# Tuning a helical minibinder against a DUF4780 protein

Target, a DUF4780 domain-containing protein from Psylliodes chrysocephalus (possibly a single domain of it): MYGISYKDAATSHLKVAIIDKTNPYGKITAEREILVKNTLMAELDKTVLYASCSKTKPPIFRFWTHSGEIMRVTCDDDLTLEWLKIKVPTLKIWKGATITIVRMDELPKLTKAALWIQREAQA

Starting minibinder, 81 residues: DDDEEIAELMELVRLLVREVESWGPLSMEIKSAVAAIVWEYRRIKRGGASPEAKRKLKRELRRRIRVLRYLLRRYARRERA

Folding the sequences together gives this model.
């Protein structure tokens, strides 16, 4: 085998991070993470309320945590990921909030880009 | 019968969810899992569900019951601390 299990290759895109694009390294503080999570919980409640009239399955989150000031989420399926992709950019919880989703495996690229911008500003 | 077994599993999920809800706000994992299970159960009750869909729901219900029981045990330990 080529070192990656079939299951891991098929689901790697379902592991995502919710980040604040206005902060270095995309960080969301613990205080702000609570606001984001509570707002998304309210959006989930609305989705569930209307699901009885809908043929669309509600989202399922297998894992949701906040570590290293990054919100880390594992979606159960593509439908769940699409729900996040629709809801997260609409979050206007504090002034200037620019909240977005990136793949977990893209986080090192964002870290490098943030460091590069810092170094350029110093030159 | 699959329909009877599913109904029994759903009742157990309802009882466990009530217990977990008595602690306060549910986590995103639990809330979303319960919502999806209720949605699938309603589809099966309306009819038209394949035998495969019923078997999938039974497996998911059993998995969620294990998760809920685990969370109840963790909560009980934290209450004593």
């Amino acid at each position: 085998m080529y070192g990656i299990s079939y299951k891991d290759a098929a689901t790697s895109h379902l592991k995502v991070a919710i980040i604040d694009k206005t902060n270095p390294y995309g960080k969301i503080t613990a205080e702000r993470e609570i606001l984001v999570k509570n707002t998304l919980m309210a959006e989930l409640d609305k989705t569930v309320l209307y699901a009885s009239c809908s043929k669309t399955k509600p989202p399922i989150f297998r894992f949701w945590t906040h570590s290293g000031e990054i919100m880390r989420v594992t979606c159960d399926d593509d439908l769940t990921l699409e729900w996040l992709k629709i809801k997260v950019p609409t979050l206007k919880i504090w002034k200037g909030a620019t909240i977005t989703i990136v793949r977990m495996d893209e986080l090192p690229k964002l870290t490098k880009a943030a460091l590069w911008i810092q170094r350029e500003a110093q030159a | 019968d699959d329909d009877e077994e599913i109904a029994e599993l759903m009742e157990l999920v309802r009882l466990l969810v009530r217990e977990v809800e008595s602690w306060g706000p549910l986590s995103m994992e639990i809330k979303s899992a319960v919502a999806a299970i209720v949605w699938e159960y309603r589809r099966i009750k309306r009819g038209g569900a394949s035998p495969e869909a019923k078997r999938k729901l039974k497996r998911e219900l059993r998995r969620r019951i294990r998760v809920l029981r685990y969370l109840l045990r963790r909560y009980a330990r934290r209450e004593r601390a």

The site comprised a target helix bearing M41, L44, D45 and V48, the loop from S54 to F61, and a strand carrying R62 to W64. The binder's second helix lay against it, presenting M28, E29, K31, S32, A35, A36, W39 and R42. All the structures and binding effects here came from structure prediction, and none from the bench. Each variant was made from the running best and compared with it.

## The strand edge

The first variant changed E to I at position 29. The binder's glutamate had rested against target F63 and W64 and hydrogen bonded to the W64 backbone. The result was a looser predicted binder than the running best. No reliable pose emerged, but a beta-branched side chain may sit poorly in this helix beside the strand.

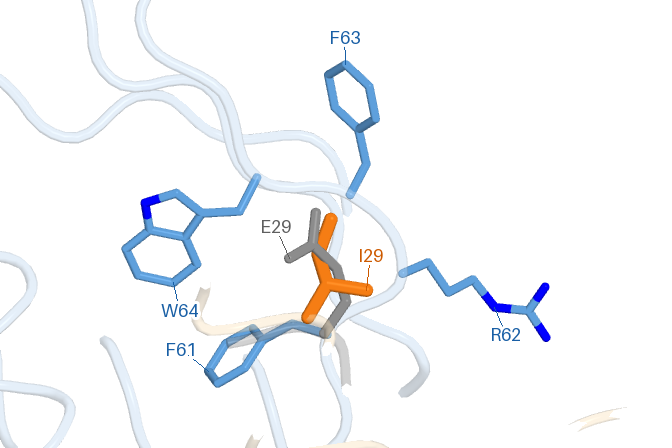
E to I at position 29 near target F61 to W64, with the old side chain gray, the new one orange and target residues blue. The close-ups each come from a single predicted structure, whose polar contacts are dashed; the text follows the consensus of the predictions, so the two can differ.

Next came E to A at position 29, replacing the same strand contact, with E to P at position 40, which had no consistent target partner. Predicted binding worsened. The complex could not be modelled with confidence; proline probably disturbed the helix, though its effect cannot be separated from the alanine's.

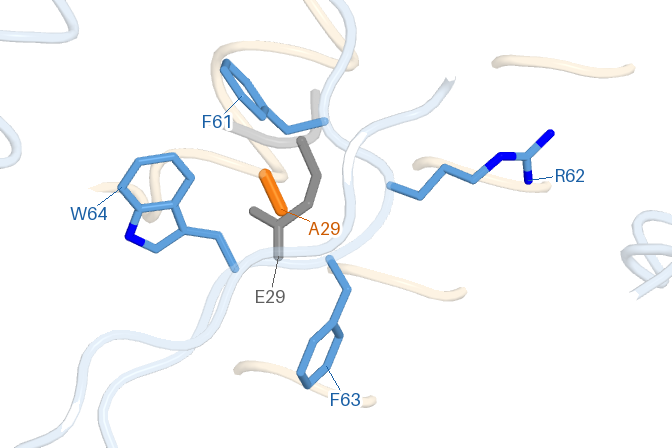
E to A at position 29, beside target F61 to W64.

Consider E to M at position 29, again facing target F63 and W64. Predicted affinity was neither clearly raised nor lowered, and the glutamate stayed. Methionine lay against target R62 and F63, suggesting that a long, flexible side chain could manage without the hydrogen bond.

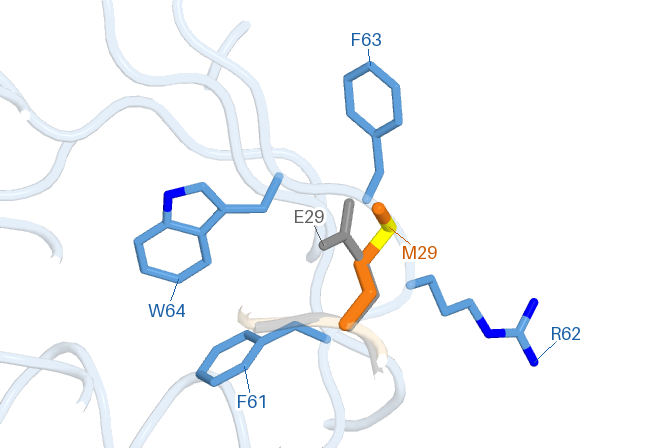
E to M at position 29, beside target F61 to W64.

E to I at position 29, at the strand, was then paired with R to I at position 46, where arginine had grazed target S52. This variant was predicted to bind more loosely than the running best. Its placement was uncertain, and since I29 had been unfavorable alone, it said little about position 46.

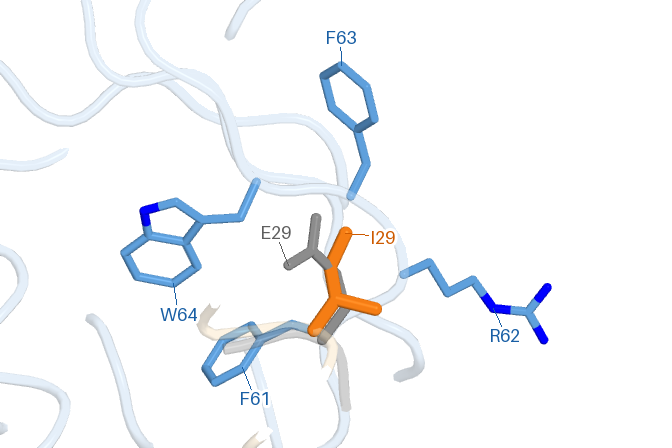
E to I at position 29, with target F61 to W64 drawn.

## The loop and the neighboring hydrophobic patch

W to Y at position 39 replaced a ring that touched target A51 and K55 through P58 and hydrogen bonded to the S54 and T56 backbones. Predicted binding held, and tryptophan was retained. Tyrosine still covered K55 through P58 and bonded to the K55 backbone, so either aromatic hydrogen bond donor seemed to suit this loop.

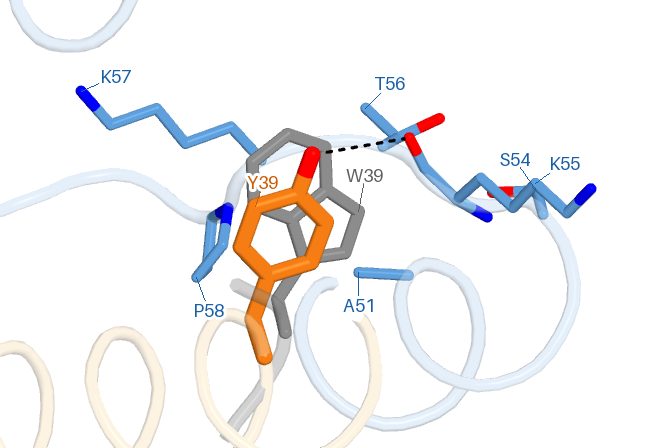
W to Y at position 39, with target A51 and S54 to P58.

Take S to L at position 32, where serine had nestled against target I60 and F61 and hydrogen bonded to the F61 backbone. Computed affinity was sharply lowered. There was no trustworthy pose, but leucine cannot make that side-chain bond and was probably too bulky for the space.

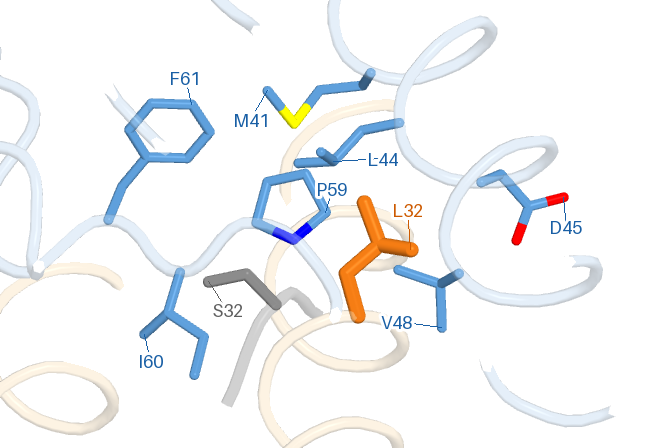
S to L at position 32, with target residues including L44, I60 and F61.

Another variant combined M to Y at position 28 with W to I at position 39. Methionine had sat among target L40, M41, L44, F61 and W64, while tryptophan covered the loop. The result was a far looser predicted binder, with no dependable docking. Tyrosine may have crowded the hydrophobic patch, isoleucine may have left the loop uncovered, or both.

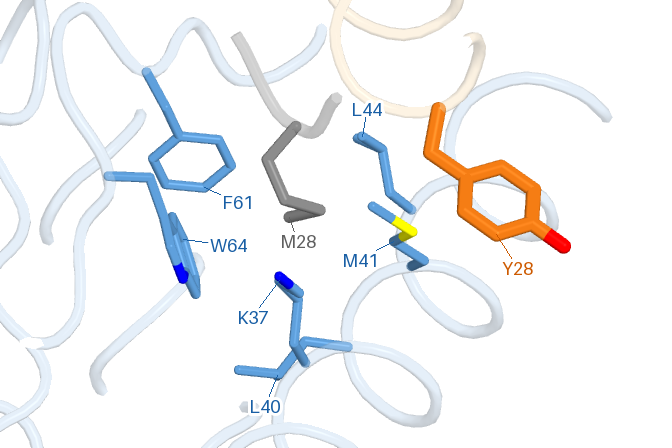
M to Y at position 28, laid onto the earlier design's pose, with target K37, L40, M41, L44, F61 and W64.

With E to K at position 29, the residue against target F63 and W64 reversed its charge. Modelled binding held, leaving the running best unchanged. Lysine leaned on target R62, and binder M28 lost contact with target L44. Negative charge therefore seemed dispensable here, with a long, unbranched shape mattering more.

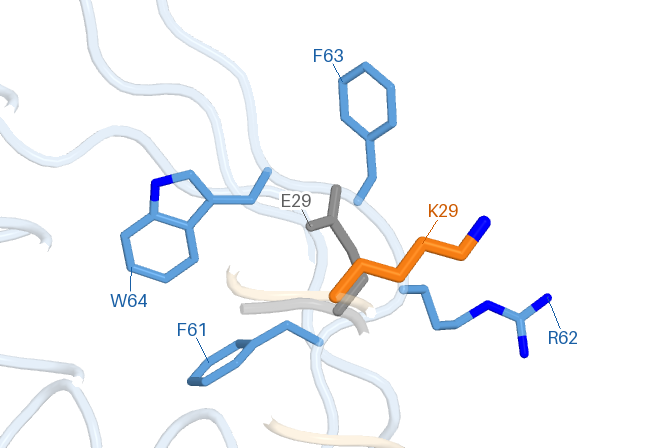
E to K at position 29, beside target F61 to W64.

## The target helix and the binder's scaffold

Consider A to L at position 35, where alanine had reached only target V48. Predicted affinity was raised, and this variant became the running best. Leucine contacted target L44, V48 and L49, although binder K31 lost target L44 and binder W39 lost target A51. Burying more of the helix's nonpolar face likely outweighed those losses.

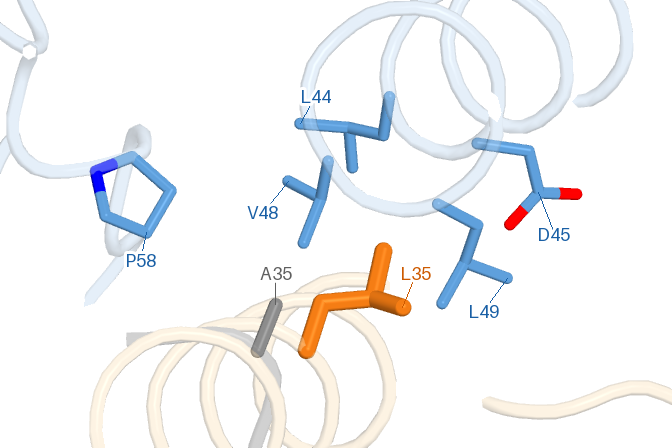
A to L at position 35, with target L44, D45, V48, L49 and P58.

V to Q at position 13 altered a residue in the binder's first helix that had no stable target contact. The variant was a far tighter predicted binder and was carried forward. Glutamine made no stable contact either, though binder R46 gained a hydrogen bond to the target S52 backbone. A shift in helix packing is possible, but the contacts hardly explain so large a gain.

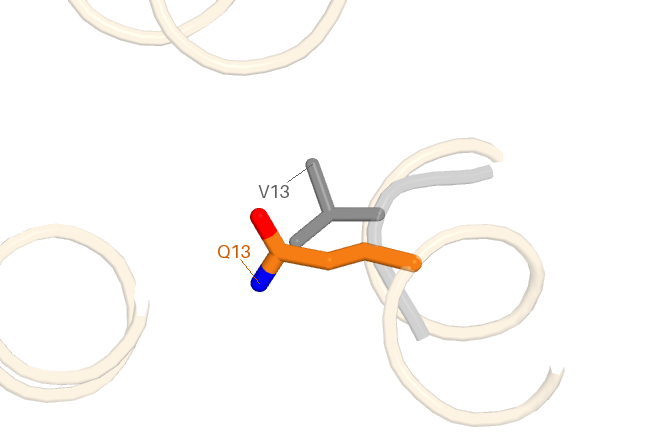
V to Q at position 13, with no target residue close enough to draw.

R to K at position 42 replaced an arginine that by now hydrogen bonded to the target V48 backbone. Predicted binding held, so arginine stayed. Lysine bonded to the backbones of V48 and L49, and binder V38 gained contact with V48. Either cationic donor probably suited the exposed carbonyls near the end of the target helix.

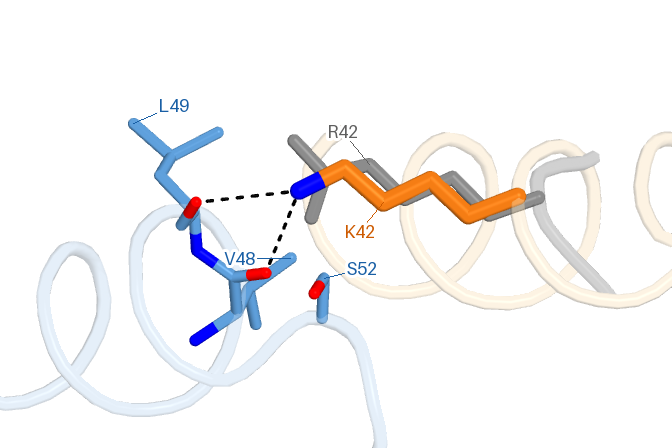
R to K at position 42, with target V48, L49 and S52.

Take K to P at position 31 together with R to G at position 46. Lysine had touched target M41 and formed a salt bridge with D45, while arginine bonded to the target S52 backbone. Expected affinity was greatly lowered, and no convincing pose remained. Both mutations removed polar contacts and introduced poor helix formers, so either could have been responsible.

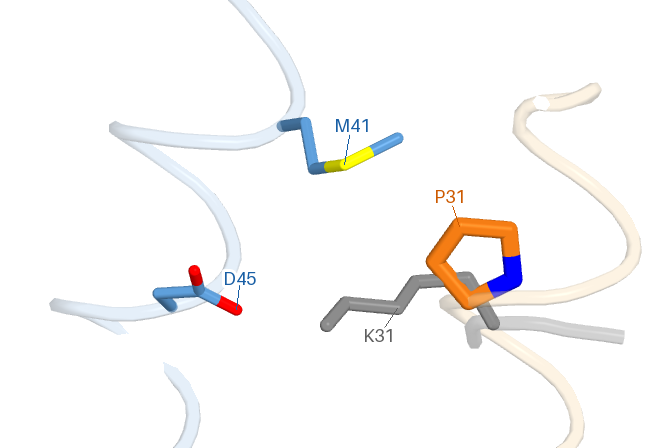
K to P at position 31, with target M41 and D45.

## The rim and the positions behind it

E to S at position 29 and R to Y at position 42 replaced residues that hydrogen bonded to the target backbone at W64 and V48, respectively. The pair gave a much looser predicted binder than the running best. Serine bonded to the target F61 backbone instead, and tyrosine rested on target S52. Lost packing at the strand or the lost bond at the helix end could have contributed.

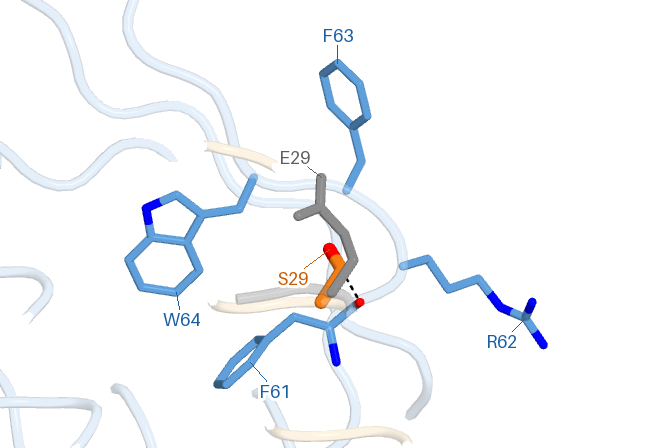
E to S at position 29, beside target F61 to W64.

R to K at position 64 and V to D at position 67 both fell in the binder's third helix, where neither old residue steadily met the target. Predicted binding improved, and both were kept. The new residues also stayed off the interface. Binder L35 regained contact with target L49, which binder R42 now also lay against, while binder W39 lost target K55 and binder R46 lost its bond to target S52. The effect was presumably indirect, and neither mutation can be credited alone.

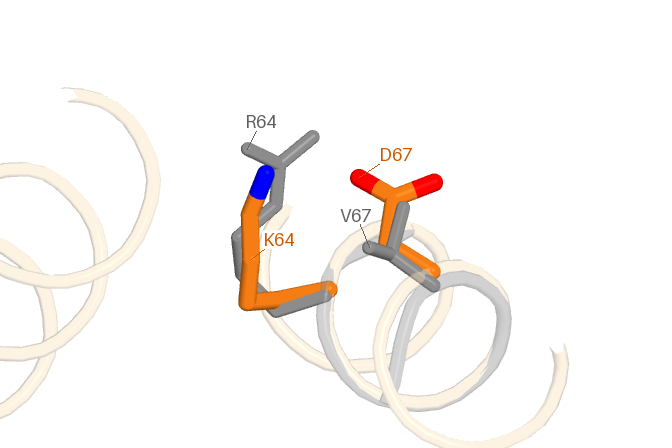
R to K at position 64 and V to D at position 67, with no target residue close enough to draw.

Consider L to H at position 26, a binder loop residue that had only brushed target M41. Predicted affinity was steeply lowered. Histidine found no lasting partner, although binder S27 gained a hydrogen bond to target K37. These contacts do not account for the drop; perhaps leucine helped position the start of the second helix.

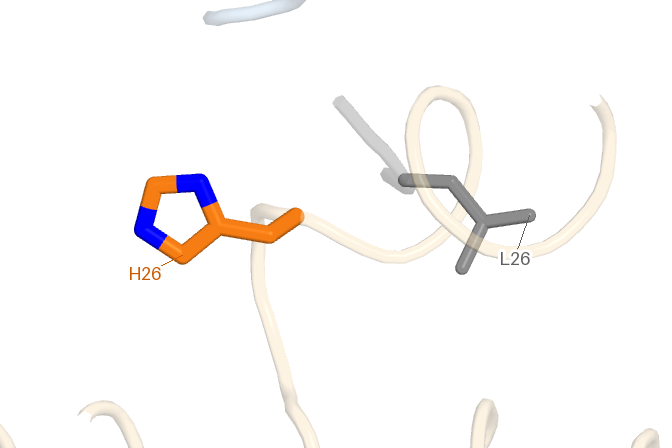
L to H at position 26, with the old binder laid onto the new pose and no target residue close enough to draw.

R to N at position 43 changed a second-helix residue with no regular target partner. The variant was predicted to bind about as tightly as the running best and was not adopted. Asparagine skimmed target S54, and binder R42 lost its packing against target L49, apparently minor changes.

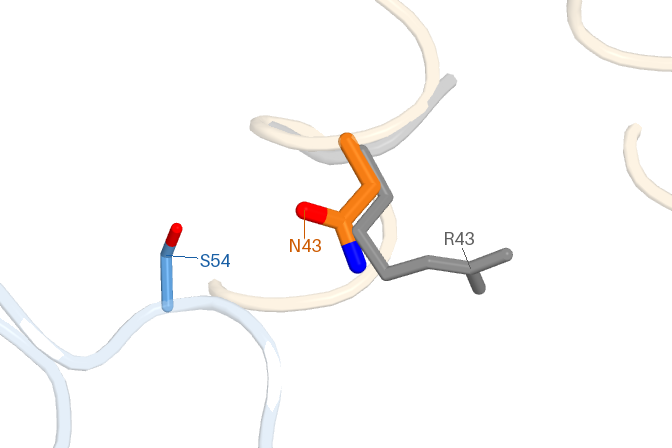
R to N at position 43, near target S54.

R to K at position 42 was also combined with A to P at position 49. Arginine had bonded to the target V48 and L49 backbones and lain against L49, while alanine sat in a binder loop away from the interface. Predicted binding worsened greatly. Lysine kept only the bond to L49, and proline made no steady contact. Because lysine had been tolerated earlier, strain from proline is the likelier cause, though the background had since changed.

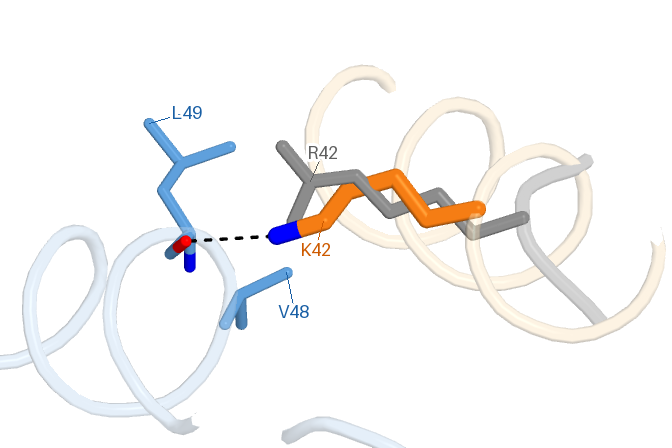
R to K at position 42, with target V48 and L49.

## The whole interface

The best design carried V to Q at position 13, A to L at position 35, R to K at position 64 and V to D at position 67. It had a confidently modelled interface and was predicted to bind far better than the start.

Its sequence: DDDEEIAELMELQRLLVREVESWGPLSMEIKSAVLAIVWEYRRIKRGGASPEAKRKLKRELRRKIRDLRYLLRRYARRERA

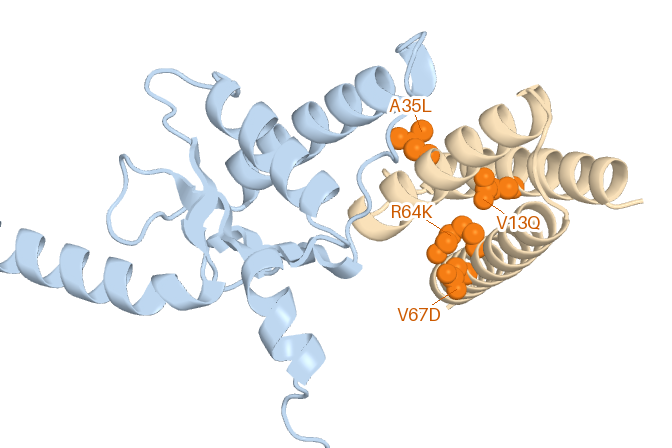
The final complex, with the target pale blue, the binder pale orange and side chains that differ from the start as orange spheres.

The predictions favored a binder helix with flexible, nonpolar M28 in the patch around target M41, F61 and W64, and L35 across target L44, V48 and L49. Small S32 and A36 lay against target I60, with the serine bonding to the F61 backbone, and binder K31 paired with target D45. Position 29 suited a long, unbranched side chain (E, M or K), position 39 an aromatic donor (W or Y), and position 42 a cationic donor (R, or K when changed alone).

They disfavored isoleucine at 29, leucine at 32 and histidine in place of L26. Every variant containing a new proline also fared worse, though each carried a second mutation. Finally, they favored Q13 and the K64 and D67 pair, so positions outside the interface deserve testing too.